The target is a SLAP domain-containing protein from Kurthia, and the sequence shown may be a single domain of it.

Target sequence: MQLQYEKSWDKALASVDRTRIEQLFLHAKKSENFTAIREAVNHQETLLISVLIHNHSEKTLVFDQTSLDYELDGQHIATALFTLPQLKIPPHTSMPWTFLFPKGSYVRCDSYAGGTLSWTNVHQIK

The site combines a helical region, strands and adjoining loops. The binder is an 89-residue minibinder.

Starting sequence: GKKYIFDIDEAENGDELYNFLKKVLEEDDVDNVYITGSLFDFKLYRDKDGNVIIYDLKTNKSSTIKKKDVNPSPIYWYFFMYYISLKLQ

Computed backbone of the complex, before any changes:
Amino acid sequence: MQLQYEKSWDKALASVDRTRIEQLFLHAKKSENFTAIREAVNHQETLLISVLIHNHSEKTLVFDQTSLDYELDGQHIATALFTLPQLKIPPHTSMPWTFLFPKGSYVRCDSYAGGTLSWTNVHQIK
Amino acid sequence: GKKYIFDIDEAENGDELYNFLKKVLEEDDVDNVYITGSLFDFKLYRDKDGNVIIYDLKTNKSSTIKKKDVNPSPIYWYFFMYYISLKLQ
Repeated sequence: MQLQYEKSWDKALASVDRTRIEQLFLHAKKSENFTAIREAVNHQETLLISVLIHNHSEKTLVFDQTSLDYELDGQHIATALFTLPQLKIPPHTSMPWTFLFPKGSYVRCDSYAGGTLSWTNVHQIK
Repeated sequence: GKKYIFDIDEAENGDELYNFLKKVLEEDDVDNVYITGSLFDFKLYRDKDGNVIIYDLKTNKSSTIKKKDVNPSPIYWYFFMYYISLKLQ
């Protein structure tokens, strides 16, 4: 497994957060598709779920009409479809990403920490 | 007070904004802090309870960073994520 960054992330990410992401990568469980980085709601009431995405496969992983579900304490919080042409995850590679759930698309909670992302219909190419 | 302005479009890397935030939060003079660029324009100030208000000058919407979370890293992450969302949307 190797750690890589999408171009805009690589340009803008501060060193303190880069170090933290490296530590999360080194300690990630081999069975996980996602490792949590941070959760937030911004001033536009968008829910931001930041994760490391782990591609354990031999093929490039892409998001094309891919469904993501966020669940917290057994409760469904949000579901959305993502098509992310800028995000191509090489074989045996982890990449950080933030998934956006717009205002009105998620259940309101006091905290979003400790939740679980899962996916369906994720695609593999070449 | 003293006015602090950070231009995100002039920054070469994310450490510049992080270090700017570290400086202004240590000086406890947040009432004249601006983070600006072509994509967004924010003012930061403290409320009476020690929270930091992030006010979007373009939309007149705001977010509150609770006192317990008023540190350079959570506040920097807020701007990093917003900047990334505008670039990738």

The binder's second helix lies across target Trp9, Ala12, Leu13 and Arg38, its first helix meets Ser15 and Val16, and its strands approach His43. All structures and binding changes here come from computation, not from experimental observation. Replacements are always in the binder, and each candidate is compared with the parent sequence, the best design up to that point.

Met81Phe with Gln89Leu lowers predicted affinity. In the binder's second helix, Met81 rests on target Trp9 and Thr98, whereas phenylalanine leaves Trp9 and adds Arg38, Leu48 and Ser50. Position 89 has no stable contact in either form. A rigid ring may fit less well than flexible methionine, and the starting sequence remains the parent.

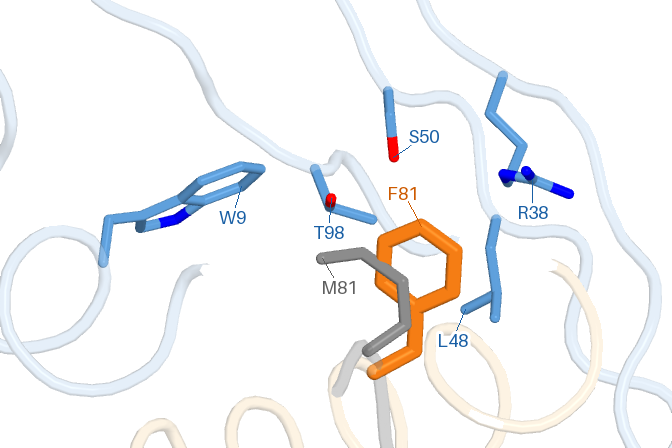
Met81Phe near target Trp9, Arg38, Leu48, Ser50 and Thr98, with the old side chain gray, the new one orange and target residues blue. Here and below, any dashes link polar atoms that lie close in one sampled model; only those that persist from model to model count as bonds in the text.

For Lys61Glu and Ile84Glu, predicted affinity is lower. Helical Ile84 gives up packing against target Ser8 and Trp9 for a hydrogen bond to Ser8, while strand position 61 only grazes the target. Placing a carboxylate beside a hydrophobic patch may cost more than that bond returns.

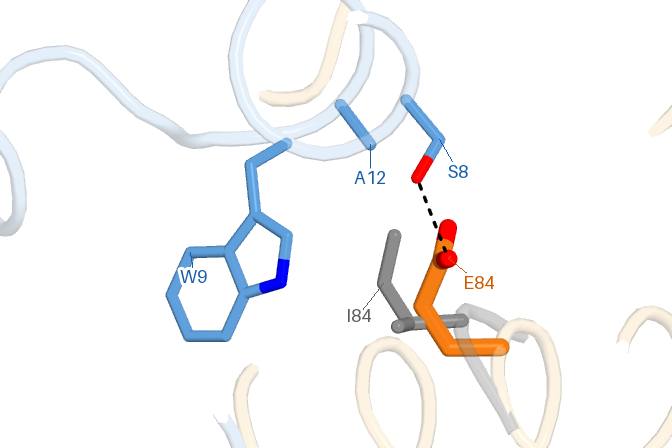
Ile84Glu with target Ser8, Trp9 and Ala12.

Glu12Leu and Asp15Gln together reduce predicted affinity. Loop position 12 merely brushes target Lys11 before and after. In the first helix, Gln15 preserves aspartate's hydrogen bonds to target Ser15 and shifts its packing to Ala14. These contacts offer no clear explanation, though removing two acidic groups could matter.

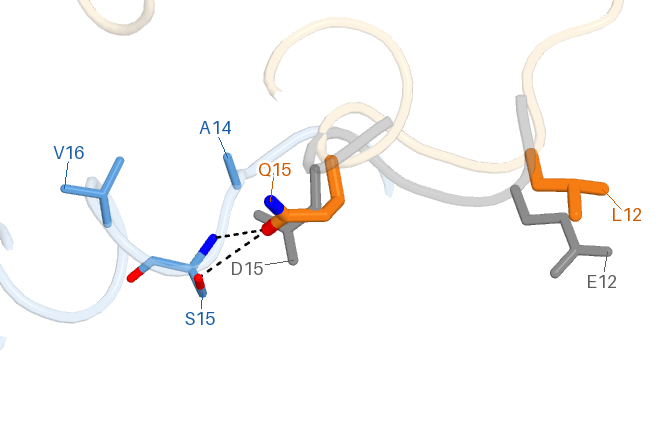
Asp15Gln and Glu12Leu with target Ala14, Ser15 and Val16.

Lys61Ser plus Leu88Asn leaves predicted affinity about the same. Position 61 stays at the edge of target His43. Near the binder's C-terminus, position 88 loses its packing on target Trp97 and its backbone hydrogen bond to Gln86, suggesting that these contribute little here. Neither replacement is kept.

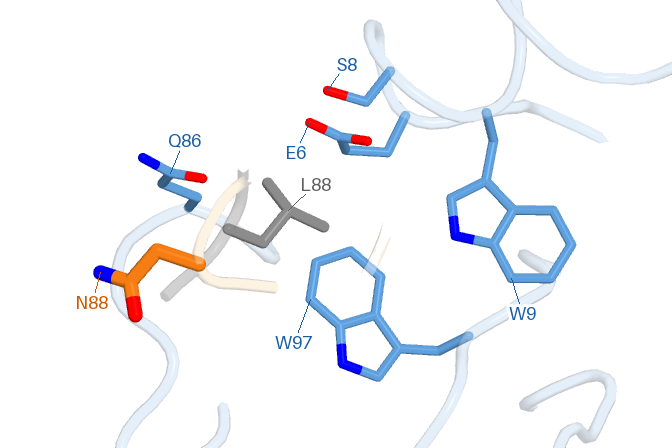
Leu88Asn with target Gln86 and Trp97.

With Asp15Glu, Leu88Phe and Gln89Val, predicted affinity is far lower. Glu15 still hydrogen-bonds to target Ser15, Phe88 leaves Trp97 to lean on Gln86, and Val89 scarcely reaches Leu100. Binder Tyr83 and Ile84 also lose target Ala12 and Trp9, respectively, so the larger side chains may unseat the helix.

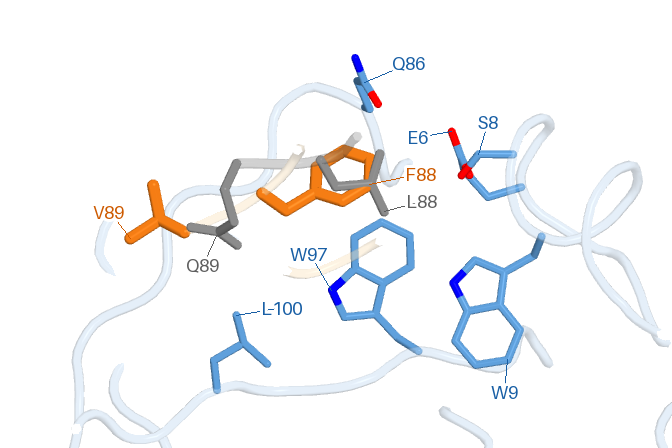
Leu88Phe and Gln89Val with target Gln86, Trp97 and Leu100.

The candidate carrying Asn13Asp, Tyr76Leu and Tyr82His has lower predicted affinity. In the second helix, Tyr76 hydrogen-bonds to the backbone of target Ala12 and Ala14 and packs against Ala14 and Asp17; leucine hardly touches this surface. His82 retains contact with target His43, and position 13 stays peripheral. The missing ring at 76 is a plausible cause.

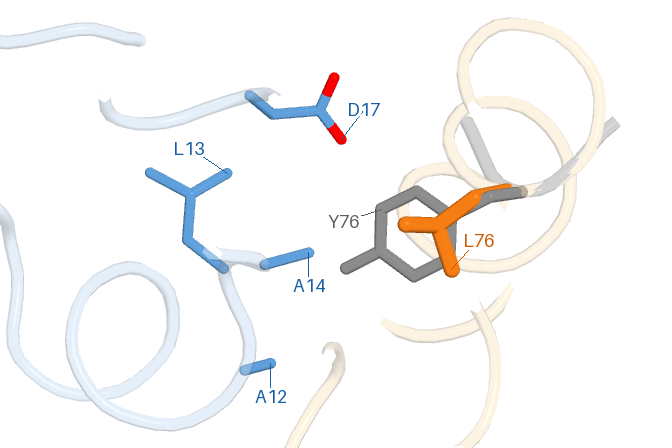
Tyr76Leu with target Ala12, Ala14 and Asp17.

Combining Glu12Asp, Tyr76Arg and Tyr78Gln lowers predicted affinity. Arg76 trades its backbone hydrogen bonds for a salt bridge to target Asp17, and Asp12 remains marginal. Gln78 loses the tyrosine's packing on target Asn42 and its hydrogen bonds to His43. The new charge pair apparently cannot compensate for the two aromatic side chains.

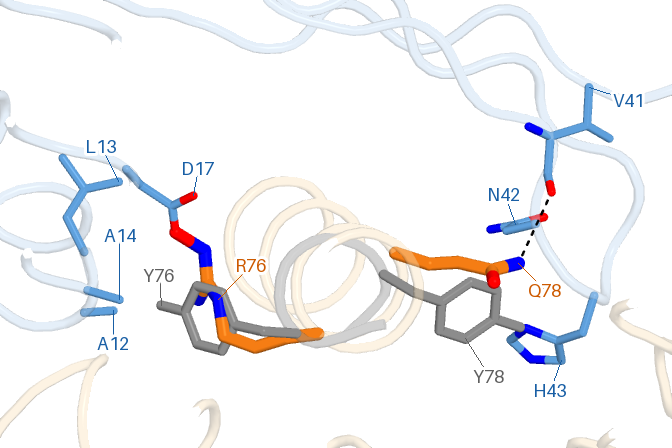
Tyr76Arg and Tyr78Gln with target Ala14, Asp17, Asn42 and His43.

Ser62Ala, Ser73Ala and Pro74Ile produce essentially no change in predicted affinity. Position 62 only skims target His43, and positions 73 and 74, early in the second helix, barely reach Arg38. Ala73 loses even that contact. These nonpolar replacements find no new packing and are not retained.

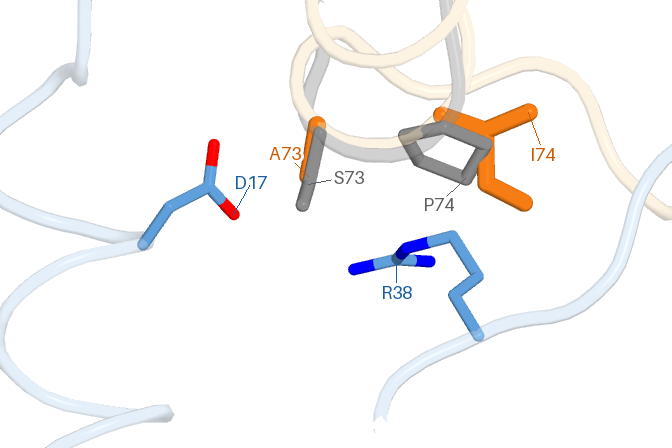
Ser73Ala and Pro74Ile with target Asp17 and Arg38.

After Phe42Arg and Asp56Asn, predicted affinity is much lower. In the parent sequence, both strand residues pack against target His43, and Asp56 also hydrogen-bonds to it. The candidate has no reliably modelled binding position, so its contacts are unknown. An aromatic face and a carboxylate probably suit the histidine better.

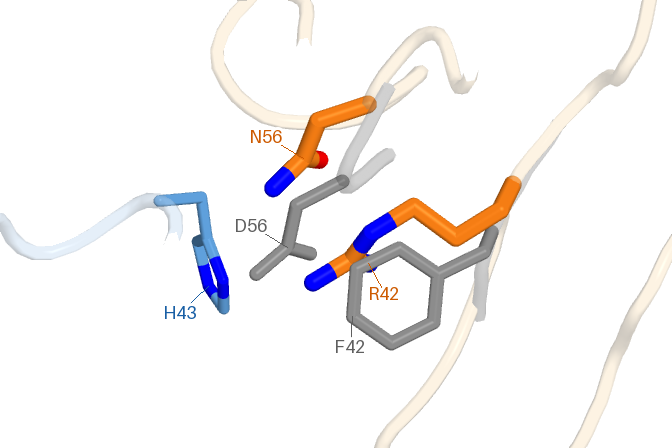
Asp56Asn and Phe42Arg with target His43.

Asp15Phe paired with Tyr76His gives lower predicted affinity. Phe15 touches target Ser15 but cannot reproduce aspartate's hydrogen bonds. The smaller, polar His76 keeps only the packing on Ala14. Either loss could be responsible.

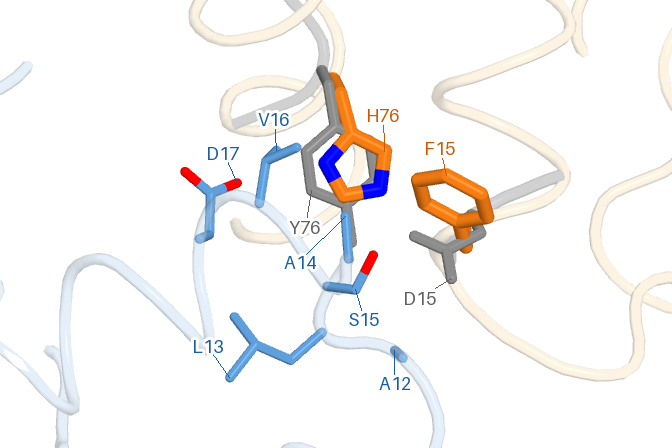
Tyr76His and Asp15Phe with target Ala12, Ala14, Ser15 and Asp17.

For Ser73Asp and Tyr76Phe, predicted affinity is higher. Asp73 forms a salt bridge with target Arg38, despite lying near the like-charged Asp17. Phe76 packs on Ala14 without tyrosine's hydrogen bonds, which suggests that a hydrophobic six-membered ring can suffice. The two contributions cannot be separated, and this candidate becomes the parent sequence.

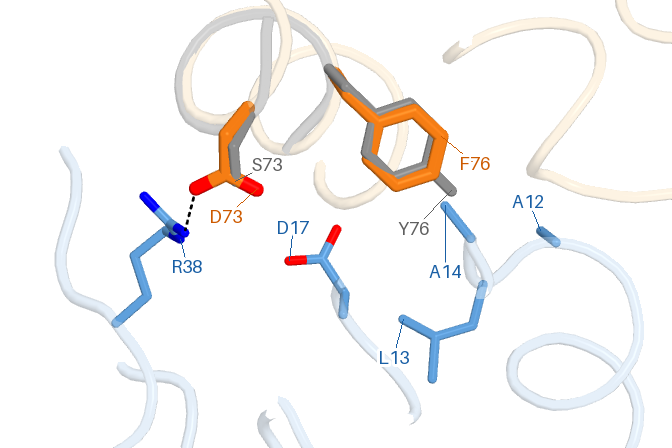
Tyr76Phe and Ser73Asp with target Ala14, Asp17 and Arg38.

Ser85Leu and Leu88Lys lower predicted affinity relative to the new parent. Leu85 contacts target Leu100, as serine does. Lys88 stays on Trp97 and exchanges the backbone hydrogen bond to Gln86 for a salt bridge with Glu6. The contacts leave the decline unexplained, although exposed salt bridges often contribute little.

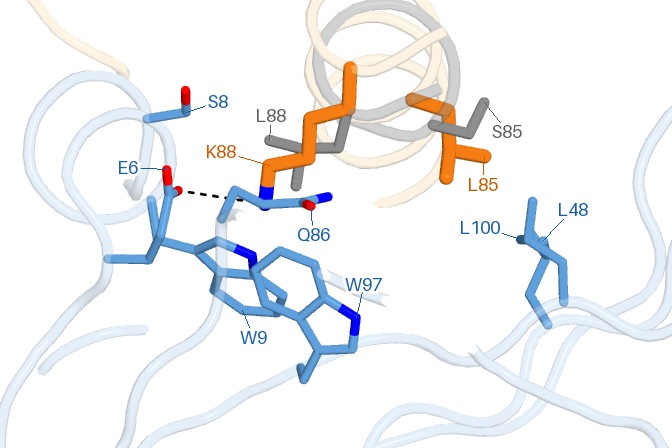
Leu88Lys and Ser85Leu with target Glu6, Gln86, Trp97 and Leu100.

With Lys61Asn, Ser62Glu and Met81Arg, predicted affinity falls sharply. Position 61 loosens from target His43, and position 62 remains marginal. Arg81 leaves Trp9, packs on Leu48 and Thr98 and hydrogen-bonds to Ser50, but brings positive charge close to target Arg38. Repulsion within a partly hydrophobic site is a likely contributor.

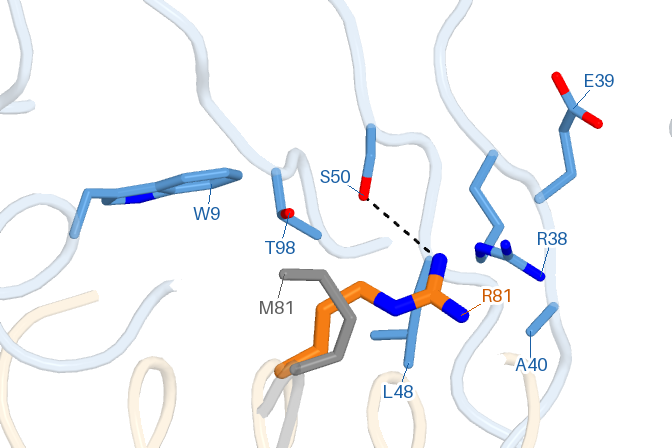
Met81Arg with target Trp9, Arg38, Leu48, Ser50 and Thr98.

Asp73Glu together with Tyr83Ser results in lower predicted affinity. The longer Glu73 loses the salt bridge to target Arg38 while staying near Asp17, so it seems to keep only the unfavorable pairing. In the same helix, Ser83 no longer reaches target Ala12, and Ile84 slips from Trp9.

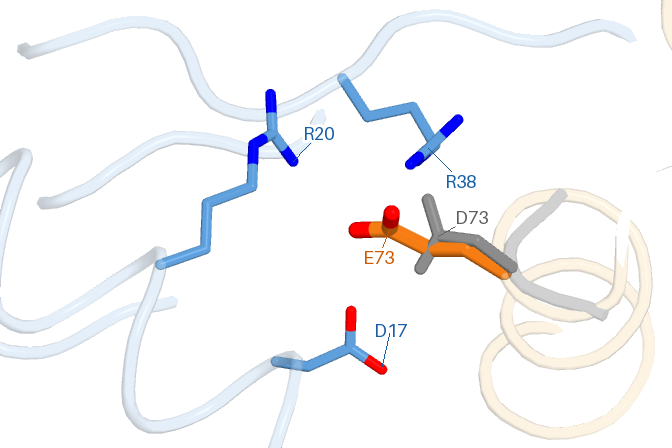
Asp73Glu with target Asp17, Arg20 and Arg38.

The set Asp15Gln, Tyr18Asn and Lys61Asn greatly lowers predicted affinity. In the parent sequence, these binder positions engage target Ser15, Ala14 and Val16, and His43, respectively. No dependable arrangement of the complex emerges, but altering two neighboring contact residues on the first helix may undermine its hold.

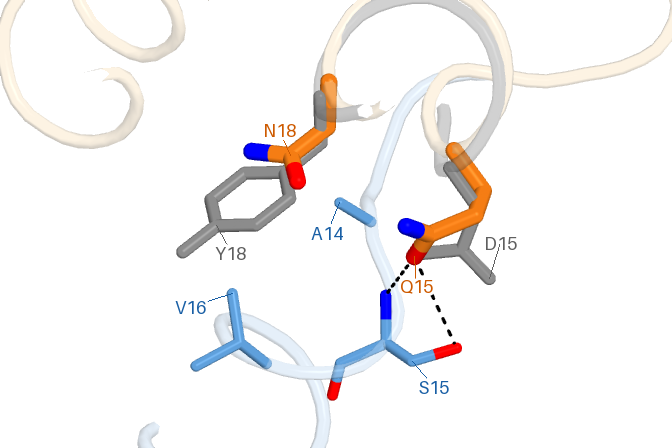
Asp15Gln and Tyr18Asn with target Ala14, Ser15 and Val16.

Under Tyr18Arg and Ile84Asn, predicted affinity is roughly unchanged. Arg18 preserves packing on target Ala14 and Val16 and adds a salt bridge to Asp17, while Asn84 largely withdraws from Ser8 and Trp9. A gain and a loss may cancel, or both may be small. The parent sequence stays as it is.

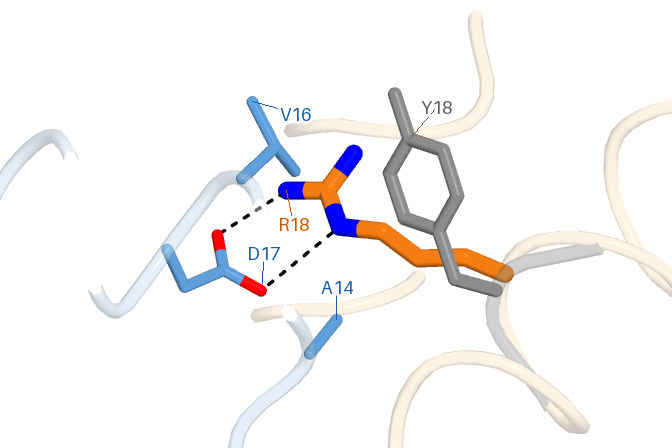
Tyr18Arg with target Ala14, Val16 and Asp17.

Tyr55Lys, Thr59Asp and Leu88Asn raise predicted affinity. Strand position 55 has no stable target contact, and loop position 59 only brushes His43 and Gln44. Here Asn88 keeps leucine's contacts with target Gln86 and Trp97, while binder Met81 shifts from Trp9 toward Leu48. The contacts do not account for the gain. All three replacements enter the parent sequence.

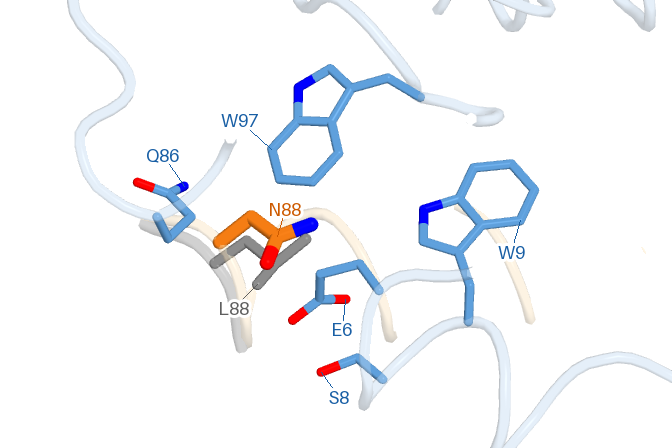
Leu88Asn with target Gln86 and Trp97.

With Ser63Lys, Asn71Thr and Pro74Thr, predicted affinity is higher. Strand residue Lys63 still packs on target His43, but its hydrogen bond moves from the backbone of His43 to that of Val41. Thr71 makes no stable contact, and Thr74 barely meets Arg38. Lysine's longer reach may help, though its effect is not isolated. The three replacements are kept.

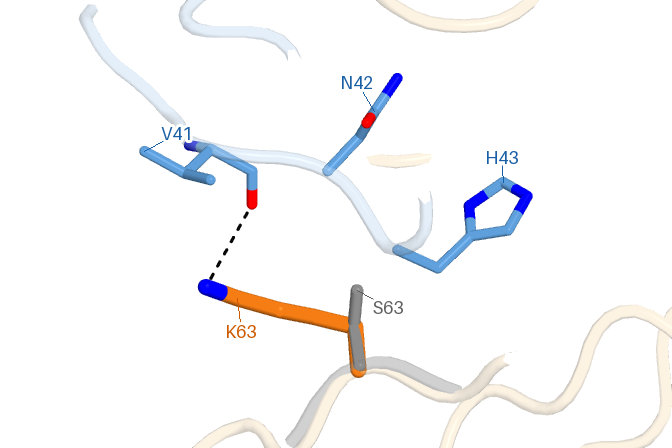
Ser63Lys with target Val41, Asn42 and His43.

This candidate is the best overall, with a confidently modelled interface and far higher predicted affinity than the starting design. It carries Tyr55Lys, Thr59Asp, Ser63Lys, Asn71Thr, Ser73Asp, Pro74Thr, Tyr76Phe and Leu88Asn.

Final sequence: GKKYIFDIDEAENGDELYNFLKKVLEEDDVDNVYITGSLFDFKLYRDKDGNVIIKDLKDNKSKTIKKKDVTPDTIFWYFFMYYISLKNQ

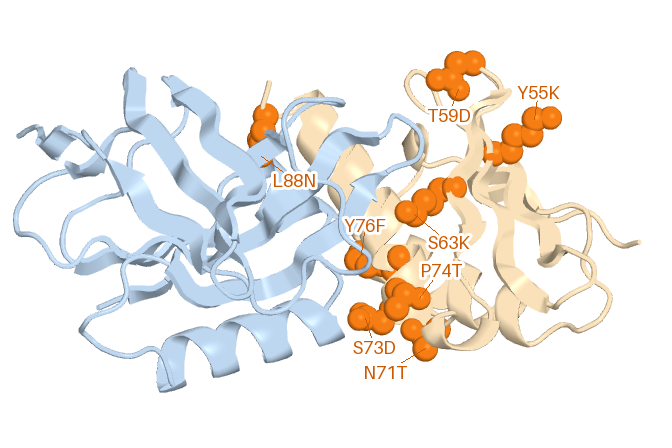
The final complex, with the target pale blue, the binder pale orange and side chains that differ from the start as orange spheres.

The predictions favor a hydrophobic, largely aromatic helix face against this target. Binder Trp77 and Phe80, never replaced, cover target Trp9 and Leu13, flanked by Phe76, Tyr83, Ile84 and a flexible, uncharged Met81. Around target His43, they favor the rings of binder Phe42, Tyr78 and Tyr82, the carboxylate of Asp56 and a long hydrogen-bond donor at 63. Short acidic side chains suit binder position 15, facing target Ser15, and position 73, facing Arg38. Positions 18 and 88 tolerate some polar replacements.

Because replacements come in groups, these preferences are inferences. The predictions argue against positive charge or a rigid ring at 81, negative charge at 84, longer side chains at 15 or 73, and giving up aromatic packing at 42, 76 or 78, even in exchange for a new salt bridge.